# Antibody variants against Mediator subunit 28

The target was Mediator of RNA polymerase II transcription subunit 28, from land plants.

Target sequence: MSSLNEVQSWVASLDATLLPCLPARELQAADRSTHPSHHVDVERHAREFMEAAKQLQVFFIRVQHEHQPPKEELLKKEIAGLESELRAKDELIKRQKRLLQGWRDILKAQKLKHIHELERV

Starting antibody Fv, numbered sequentially along each chain: VH: QVQLVQSGAEVKKPGASVKVSCKASGYTFTAHFIHWVRQAPGQGLEWMGRIIPVFDDTKYAPRLQDRVTMTRDTSTSTVYMELSSLRSEDTAVYYCARGSGFSLAYWGQGTTVTVSS VL: DVVMTQSPLSLPVTLGQPASISCKSSQSLDEIPGFVGLNWFQQRPGQSPRRLIYWGSDLASGVPDRFSGSGSGTDFTLKISRVEAEDVGVYYCMQYLNSSLTFGQGTRLEIK

A model of the two together, with the target as the first chain:
Amino acid sequence: MSSLNEVQSWVASLDATLLPCLPARELQAADRSTHPSHHVDVERHAREFMEAAKQLQVFFIRVQHEHQPPKEELLKKEIAGLESELRAKDELIKRQKRLLQGWRDILKAQKLKHIHELERV
Amino acid sequence: QVQLVQSGAEVKKPGASVKVSCKASGYTFTAHFIHWVRQAPGQGLEWMGRIIPVFDDTKYAPRLQDRVTMTRDTSTSTVYMELSSLRSEDTAVYYCARGSGFSLAYWGQGTTVTVSS
Amino acid sequence: DVVMTQSPLSLPVTLGQPASISCKSSQSLDEIPGFVGLNWFQQRPGQSPRRLIYWGSDLASGVPDRFSGSGSGTDFTLKISRVEAEDVGVYYCMQYLNSSLTFGQGTRLEIK
């Protein structure tokens, strides 16, 4: 994650690479050969400007993505949902097991009733 | 033209400190980062850290952060890297480098530091 | 920390033939499309490193167009379409996504 100081330095780079390429207002009507900017490597400054701009683009795109739930946060929500579903299914299984045990108890009682009837006599 | 000119070779004993300078010219010193990278003989490149001169804001590689200090002097457009408690494995060529942030477009000529008993 | 792994570590090539160097990262370097946090550097014998490629595929000023960078995610490649004698040296990839820089181990390119 880029720090505020890094961002501010990239902004300073934009200024530092652009300003020497711009004619000073006082120099537009005067001899530009004596101003330091007339010796400026325009191609170099353009490349450096674009590199700084690209760093800023990356920063702003990341900030935009932070206004959306991050991928990690979305996955955490999905995990929580699955865990809730698992607990619900576990409760359902418990309920079905209780039902089955009840049916077993009924059948056991019927079996004991049947044995009792065979033992009469 | 962007130039990074480093101080001369150093020979040090184990346990000493070394301070290498990197004088920048040809650009607005306070608008860019300076990184330090070293290279032991026959080995690859190892990033040591960087400084943002306008804010005196430093970040160091975790492996070195207990021993490295980076400073700057804006009046002379110079960055310094100091490495303390030197060991024989610190023998290396030390480079300063500048780029737009992290791209390392411009490199100094290198400074050889030899640590020997 | 992001670990950068280069292969091969030694690359003998014949003049005029293509060369290819692989660089793998321990985590993705292209989270934002078009903004790949990967540089390639050349270090000729006895010289400081020189930037060849930045942002994964952008050719640095003064670098011949026989050099190209490609790749995405964790897999990146530097290619030289026709190796020349001046290309002898060690080549490094470097990541810069997380505000810490890490370099690959280097690939030594030599002429057979």
């Amino acid at each position: 994650m880029s720090s505020l100081n890094e961002v501010q330095s990239w902004v300073a780079s934009l200024d530092a690479t652009l300003l020497p390429c711009l004619p000073a207002r006082e120099l537009q009507a005067a001899d530009r050969s004596t101003h330091p900017s007339h010796h400026v490597d325009v191609e170099r400054h353009a490349r450096e400007f674009m590199e700084a701009a690209k760093q800023l683009q990356v920063f702003f795109i990341r900030v935009q993505h932070e206004h959306q739930p991050p991928k990690e946060e979305l996955l955490k929500k999905e995990i929580a949902g699955l865990e809730s579903e698992l607990r619900a299914k576990d409760e359902l299984i418990k309920r079905q097991k209780r039902l089955l045990q009840g049916w077993r108890d009924i059948l056991k009682a019927q079996k004991l009733k049947h044995i009792h009837e065979l033992e009469r006599v | 033209q962007v130039q990074l000119v480093q101080s001369g070779a150093e020979v040090k004993k184990p346990g000493a400190s070394v301070k290498v300078s990197c004088k920048a010219s040809g650009y607005t010193f306070t608008a860019h980062f300076i990184h330090w990278v070293r290279q032991a003989p026959g080995q690859g490149l190892e990033w040591m850290g960087r400084i943002i001169p306008v804010f005196d804001d430093t970040k160091y590689a975790p492996r070195l952060q207990d021993r490295v200090t980076m400073t700057r002097d804006t009046s002379t457009s110079t960055v310094y890297m100091e490495l303390s408690s030197l060991r024989s494995e610190d023998t290396a060529v030390y480079y300063c480098a500048r780029g737009s942030g992290f791209s390392l477009a411009y490199w100094g000529q290198g400074t050889t530091v030899t640590v020997s008993s | 920390d992001v670990v950068m792994t280069q292969s091969p570590l030694s690359l003998p090539v014949t003049l005029g033939q293509p060369a290819s160097i692989s660089c793998k990262s321990s985590q993705s370097l292209d989270e934002i499309p078009g903004f790949v946090g990967l540089n390639w550097f050349q270090q000729r014998p006895g010289q400081s490193p020189r930037r060849l490629i930045y942002w994964g595929s952008d050719l640095a000023s003064g670098v011949p167009d026989r050099f190209s960078g490609s790749g995405s995610g964790t897999d990146f490649t530097l290619k030289i379409s026709r190796v020349e004698a001046e290309d002898v040296g060690v080549y490094y990839c470097m990541q810069y996504l997380n505000s810490s820089l890490t370099f690959g181990q280097g690939t030594r390119l030599e002429i057979k």

All structures and outcomes described here were computed, not measured, and remain unverified predictions.

## Heavy-chain loops on the target helices

The first variant put leucine in place of heavy-chain Val54, a CDR-H2 residue with no consistent target contact. The prediction was a gain in affinity, and this variant became the running best. Leu54 brushed target Gln8, Ser9 and Ala12, so its extra carbon probably brought a nonpolar surface within reach of the helix.

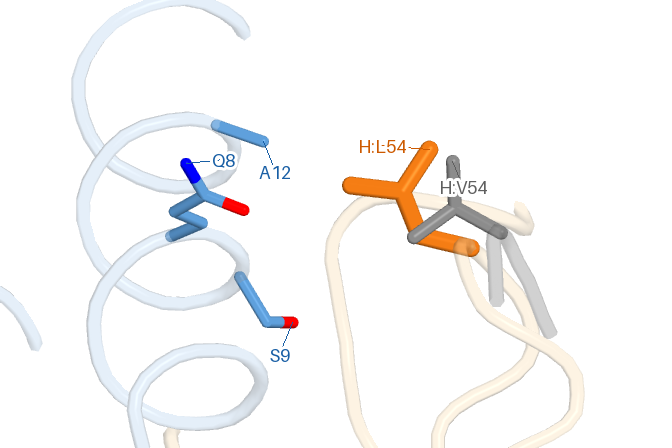
Leucine (orange) in place of heavy-chain Val54 (gray), with target Gln8, Ser9 and Ala12 in blue. Dashes in these pictures mark polar contacts in a single prediction; some don't hold up in repeat predictions, and the text doesn't count them.

Methionine was then tried in place of heavy-chain Thr28, which rested against target Ala16 from CDR-H1. For this binder, predicted association was disfavored relative to the running best. Met28 still met only Ala16, while a hydrogen bond to target Glu51 passed from heavy-chain Ser103 to Ser100. The longer, flexible side chain may have been costly to order without offering a new contact.

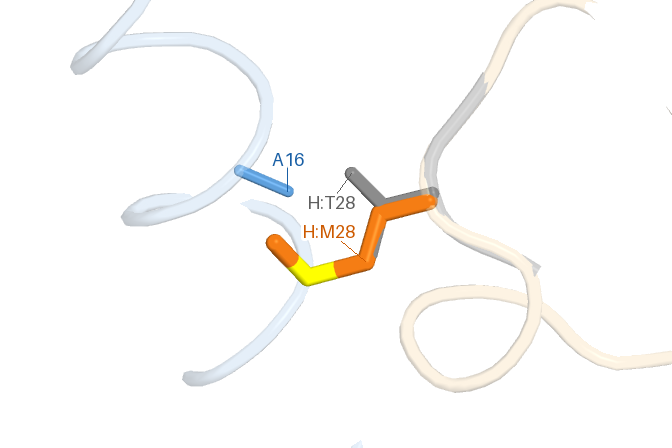
Methionine in place of heavy-chain Thr28, with target Ala16.

The next variant had asparagine in place of heavy-chain Phe55 in CDR-H2 and leucine in place of heavy-chain Gly101 in CDR-H3. Phe55 had covered target Asn5 and Gln8, and Gly101 had grazed target Trp10. The computed verdict on binding was unfavorable. Asn55 hydrogen-bonded to Gln8 and the Asn5 backbone, and Leu101 just reached target Gln55. However, heavy-chain Ser103 and Tyr106 lost their hydrogen bonds to target Glu51 and Glu48, respectively, which may have outweighed those additions.

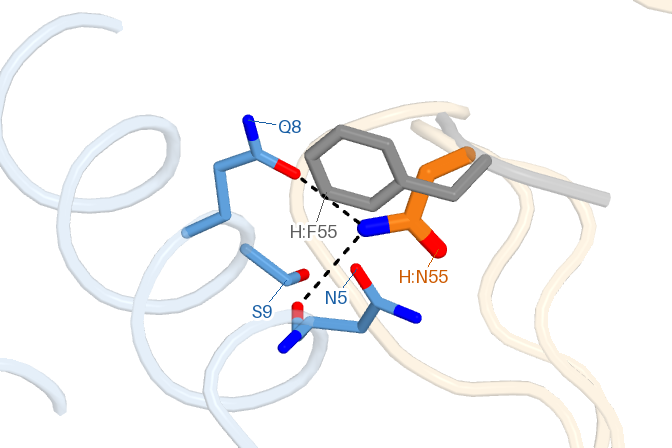
Asparagine in place of heavy-chain Phe55, with target Asn5, Gln8 and Ser9.

Leucine in place of heavy-chain Thr30, which skimmed target Ser9 from CDR-H1, was paired with phenylalanine in place of heavy-chain Ser103, the CDR-H3 hydrogen-bond partner of target Glu51. These mutations weakened modelled binding. Leu30 kept the same faint contact, Phe103 lay against target Glu51 and Gln55, and the heavy-chain Ser100 backbone bonded to Gln55. Trading a hydroxyl for a nonpolar ring beside a carboxylate was a plausible cost, though it was not tested alone.

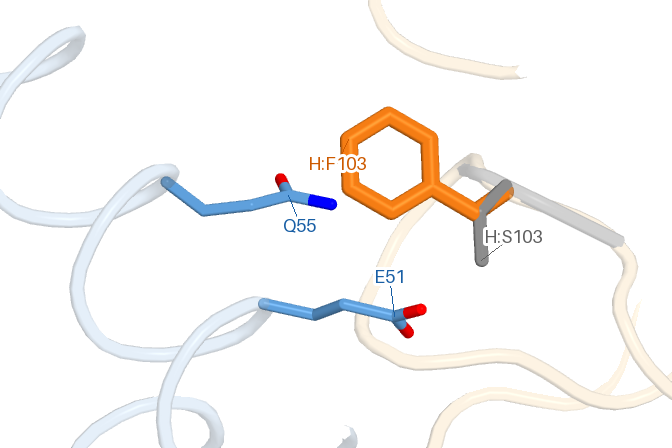
Phenylalanine in place of heavy-chain Ser103, with target Glu51 and Gln55 and the earlier binder overlaid on the new pose.

In CDR-H3, threonine went in place of heavy-chain Ser100 and tyrosine in place of heavy-chain Phe102. Ser100 had lightly touched target Trp10, Ser13, Glu51 and Gln55, and Phe102 had grazed target Glu6, Trp10 and Gln55. This binder was expected to bind more avidly than the running best, and both mutations joined Leu54. Thr100 fitted against target Glu51 and Ala52 and made a backbone hydrogen bond to Trp10, while Tyr102 hydrogen-bonded to Glu6. Together, an added methyl and hydroxyl apparently firmed up loose contacts, despite the loss of the bond between heavy-chain Tyr106 and target Glu48.

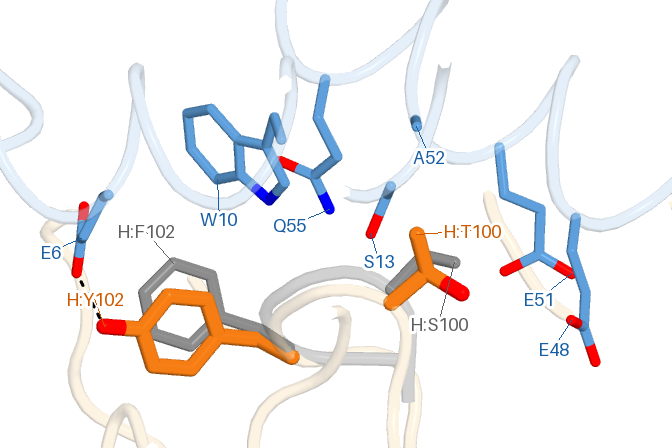
Threonine and tyrosine in place of heavy-chain Ser100 and Phe102, with target residues including Glu6, Trp10, Glu51 and Ala52.

## Contacts across both chains

Histidine in place of heavy-chain Leu54 was combined with aspartate in place of light-chain Trp55 in CDR-L2. The leucine had brushed target Gln8, Ser9 and Ala12, and the tryptophan had spanned target Lys54, Gln55 and Val58. The result was a predicted loss in affinity. His54 held no stable contact. Asp55 formed a salt bridge with Lys54, but light-chain Asp58 lost its own bridge to that lysine. The variant thus seemed to give up nonpolar contact at two sites merely to exchange one ion pair for another.

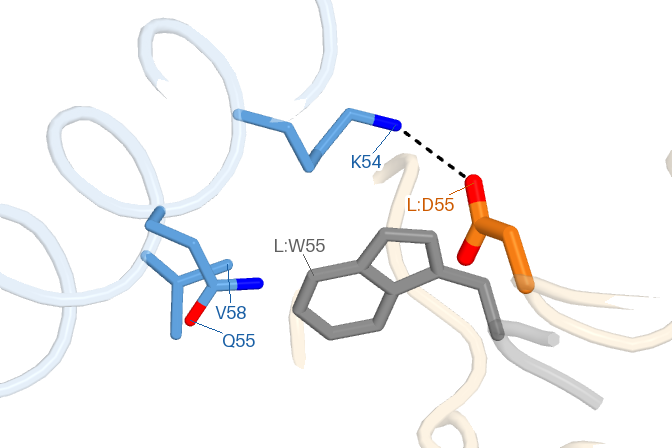
Aspartate in place of light-chain Trp55, with target Lys54, Gln55 and Val58.

Another variant carried leucine in place of heavy-chain Thr28, next to target Ala16, and lysine in place of light-chain Ser99, which hydrogen-bonded to target Glu6 from CDR-L3. Its modelled association was less favorable than that of the running best. Leu28 stayed on Ala16 and Lys99 formed a salt bridge with Glu6, so the contacts did not explain the decline.

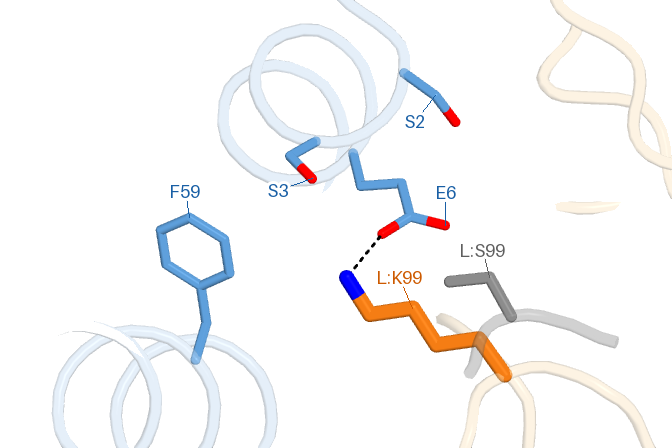
Lysine in place of light-chain Ser99, with target Ser2, Ser3, Glu6 and Phe59.

Methionine in place of heavy-chain Phe55, which lay on target Asn5 and Gln8, came with serine in place of heavy-chain Tyr106, which by then only grazed target Arg44 and Glu48 from CDR-H3. The predicted verdict on binding was neutral, and neither was kept. Met55 preserved both contacts, Ser106 made none, and light-chain Trp55 slipped off target Val58. Neither replaced ring appeared essential.

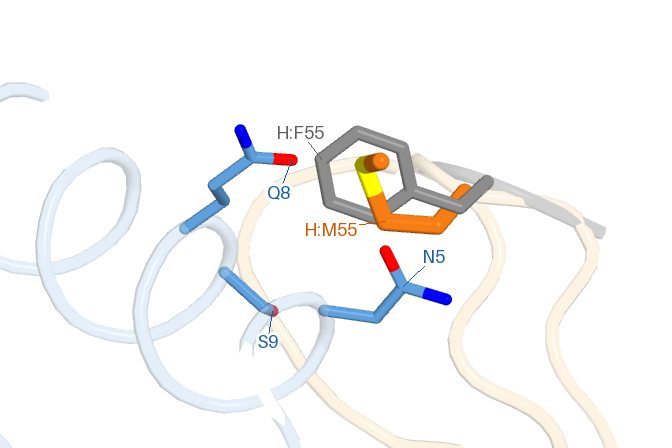
Methionine in place of heavy-chain Phe55, with target Asn5, Gln8 and Ser9.

In CDR-L1, leucine was put in place of light-chain Phe35, which sat against target Lys54, Gln57 and Val58. The mutation left computed binding as it was and was not retained. Leu35 reached the same residues, suggesting that an aliphatic group could serve here. Light-chain Ser99 lost its bond to target Glu6 without evident penalty.

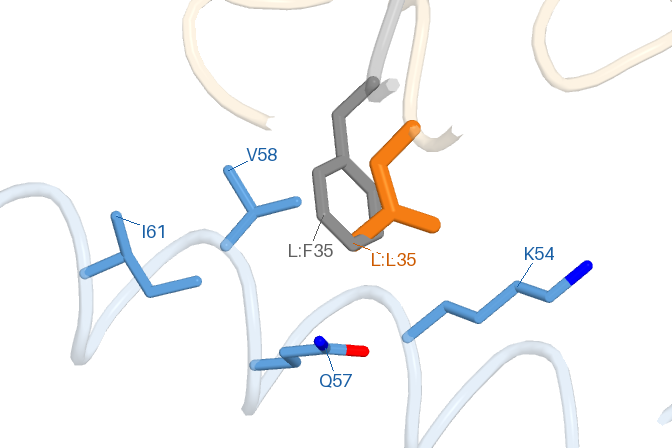
Leucine in place of light-chain Phe35, with target Lys54, Gln57, Val58 and Ile61.

Asparagine in place of heavy-chain Phe55, over target Asn5 and Gln8, was next paired with phenylalanine in place of light-chain Gly37, a CDR-L1 residue with no regular target contact. This binder was predicted to bind more avidly than the running best and replaced it. Asn55 again hydrogen-bonded to Gln8 and the Asn5 backbone. Phe37 settled on target Val58, which light-chain Ile32 released, and the light-chain Leu97 backbone bonded to target Arg62. Hydrogen bonds from heavy-chain Thr100 to target Trp10 and from light-chain Ser99 to target Glu6 were lost. Since Asn55 had also appeared in an unfavorable variant, its partner mutation or the surrounding sequence probably mattered, but neither mutation was isolated.

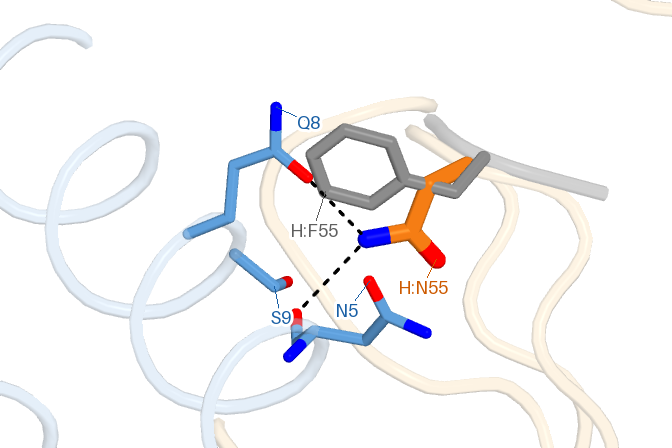
Asparagine in place of heavy-chain Phe55, with target Asn5, Gln8 and Ser9.

## CDR-H2 near the target's N-terminus

Serine went in place of heavy-chain Asp57, which hydrogen-bonded to target Asn5, and leucine in place of heavy-chain Thr58, which had no steady partner. No change in affinity was predicted, and the running best stood. Ser57 touched Asn5 without the hydrogen bond, and Leu58 stayed off the target. That bond therefore seemed to contribute little.

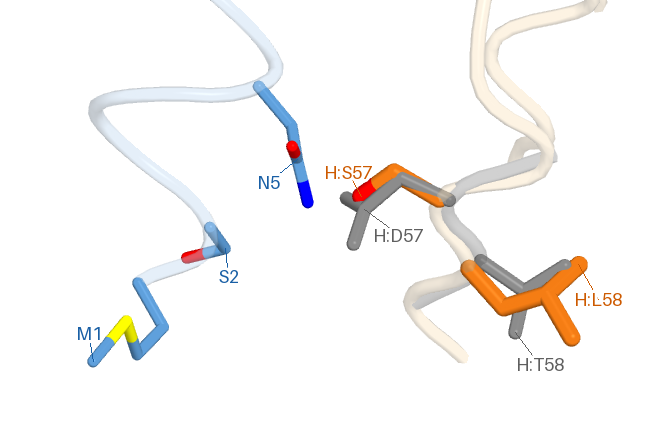
Serine and leucine in place of heavy-chain Asp57 and Thr58, with target Met1, Ser2 and Asn5.

## Light-chain loops along target Lys54 to Arg62

Tyrosine was tried in place of light-chain Phe35, still on target Lys54, Gln57 and Val58. Predicted association was on par with the running best, which was retained. Tyr35 kept the Lys54 and Val58 contacts and hydrogen-bonded to Gln57, a bond that may only have repaid the cost of displacing water.

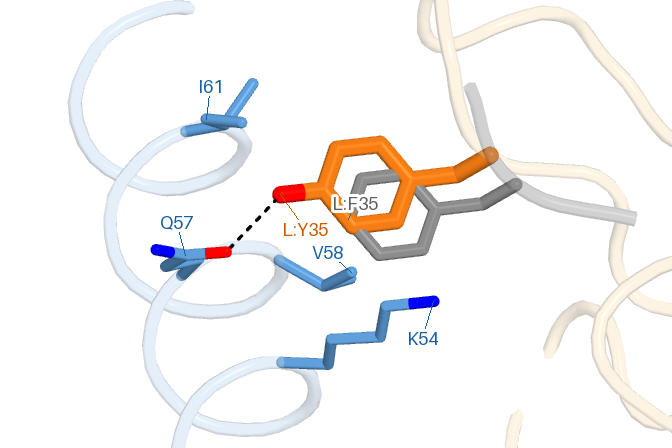
Tyrosine in place of light-chain Phe35, with target Lys54, Gln57, Val58 and Ile61.

In CDR-L3, glycine in place of light-chain Leu97 accompanied serine in place of light-chain Asn98. Leu97 had bonded through its backbone to target Arg62, which Asn98 only skimmed. The modelled verdict on binding was neutral, and the pair was set aside. Gly97 kept the backbone bond and Ser98 made no lasting contact, so both original side chains were probably dispensable.

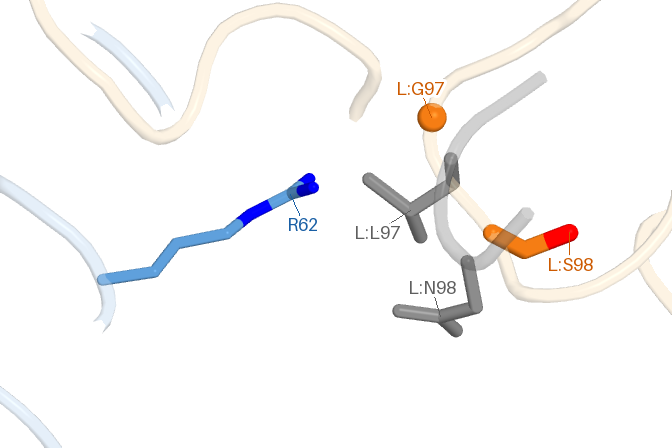
Glycine and serine in place of light-chain Leu97 and Asn98, with target Arg62.

Glutamine in place of light-chain Phe35 put an amide where the ring had met target Lys54, Gln57 and Val58. It left predicted binding unchanged and was not carried forward. Gln35 touched only Val58, but light-chain Phe37 reached target Arg62 and the heavy-chain Thr100 backbone bonded to target Gln55, possibly in compensation.

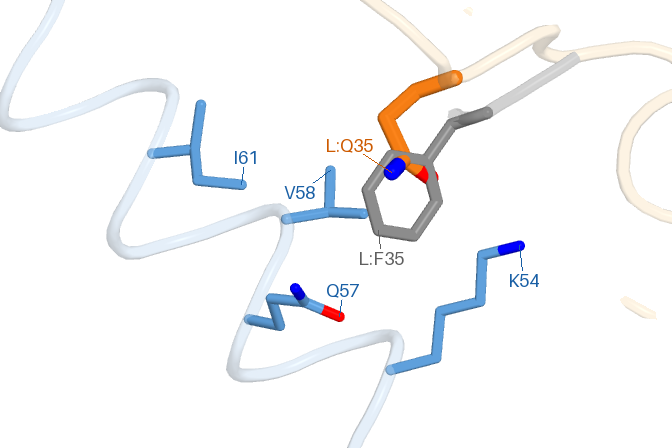
Glutamine in place of light-chain Phe35, with target Lys54, Gln57, Val58 and Ile61.

## The interface as a whole

The best design carried heavy-chain Leu54, Asn55, Thr100 and Tyr102 with light-chain Phe37. Its predicted binding was far better than that of the starting antibody, although confidence in the modelled interface was only moderate.

Final sequence: VH: QVQLVQSGAEVKKPGASVKVSCKASGYTFTAHFIHWVRQAPGQGLEWMGRIIPLNDDTKYAPRLQDRVTMTRDTSTSTVYMELSSLRSEDTAVYYCARGTGYSLAYWGQGTTVTVSS VL: DVVMTQSPLSLPVTLGQPASISCKSSQSLDEIPGFVFLNWFQQRPGQSPRRLIYWGSDLASGVPDRFSGSGSGTDFTLKISRVEAEDVGVYYCMQYLNSSLTFGQGTRLEIK

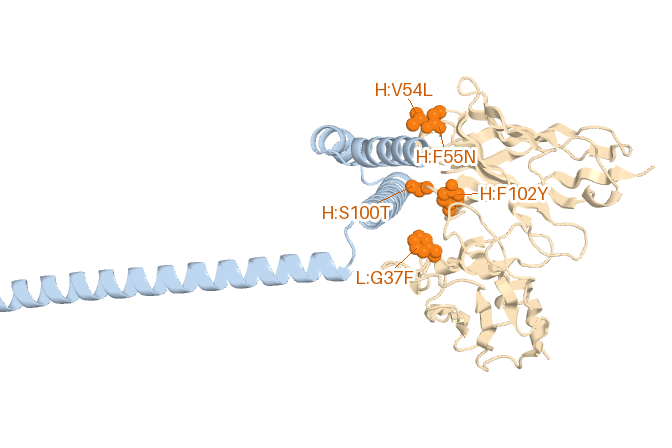
The final complex, with the target in pale blue, the binder in pale orange and side chains that differ from the start as orange spheres.

The predictions favored polar partners for the target's charged residues. Target Glu6 was met by heavy-chain Arg50 and Tyr102, target Glu48 by heavy-chain Arg98, target Glu51 by heavy-chain Ser103 and light-chain Arg51, and target Lys54 by light-chain Asp58. Around these, they favored close packing by heavy-chain Leu54 on target Gln8 and Ser9, by heavy-chain Thr100 on target Glu51 and Ala52, and by the rings of light-chain Trp55 and Phe37 along target Lys54 to Val58. An amide at heavy-chain position 55 was favored in company with light-chain Phe37, whereas light-chain position 35 accepted aromatic, aliphatic and amide side chains alike.

The predictions disfavored variants with longer nonpolar residues at heavy-chain position 28, those that broke the bond from heavy-chain Ser103 to target Glu51, and the one with polar replacements for heavy-chain Leu54 and light-chain Trp55, though most of this evidence came from paired mutations. An added hydrogen bond or salt bridge was no assurance of better predicted binding, particularly when it displaced an existing one.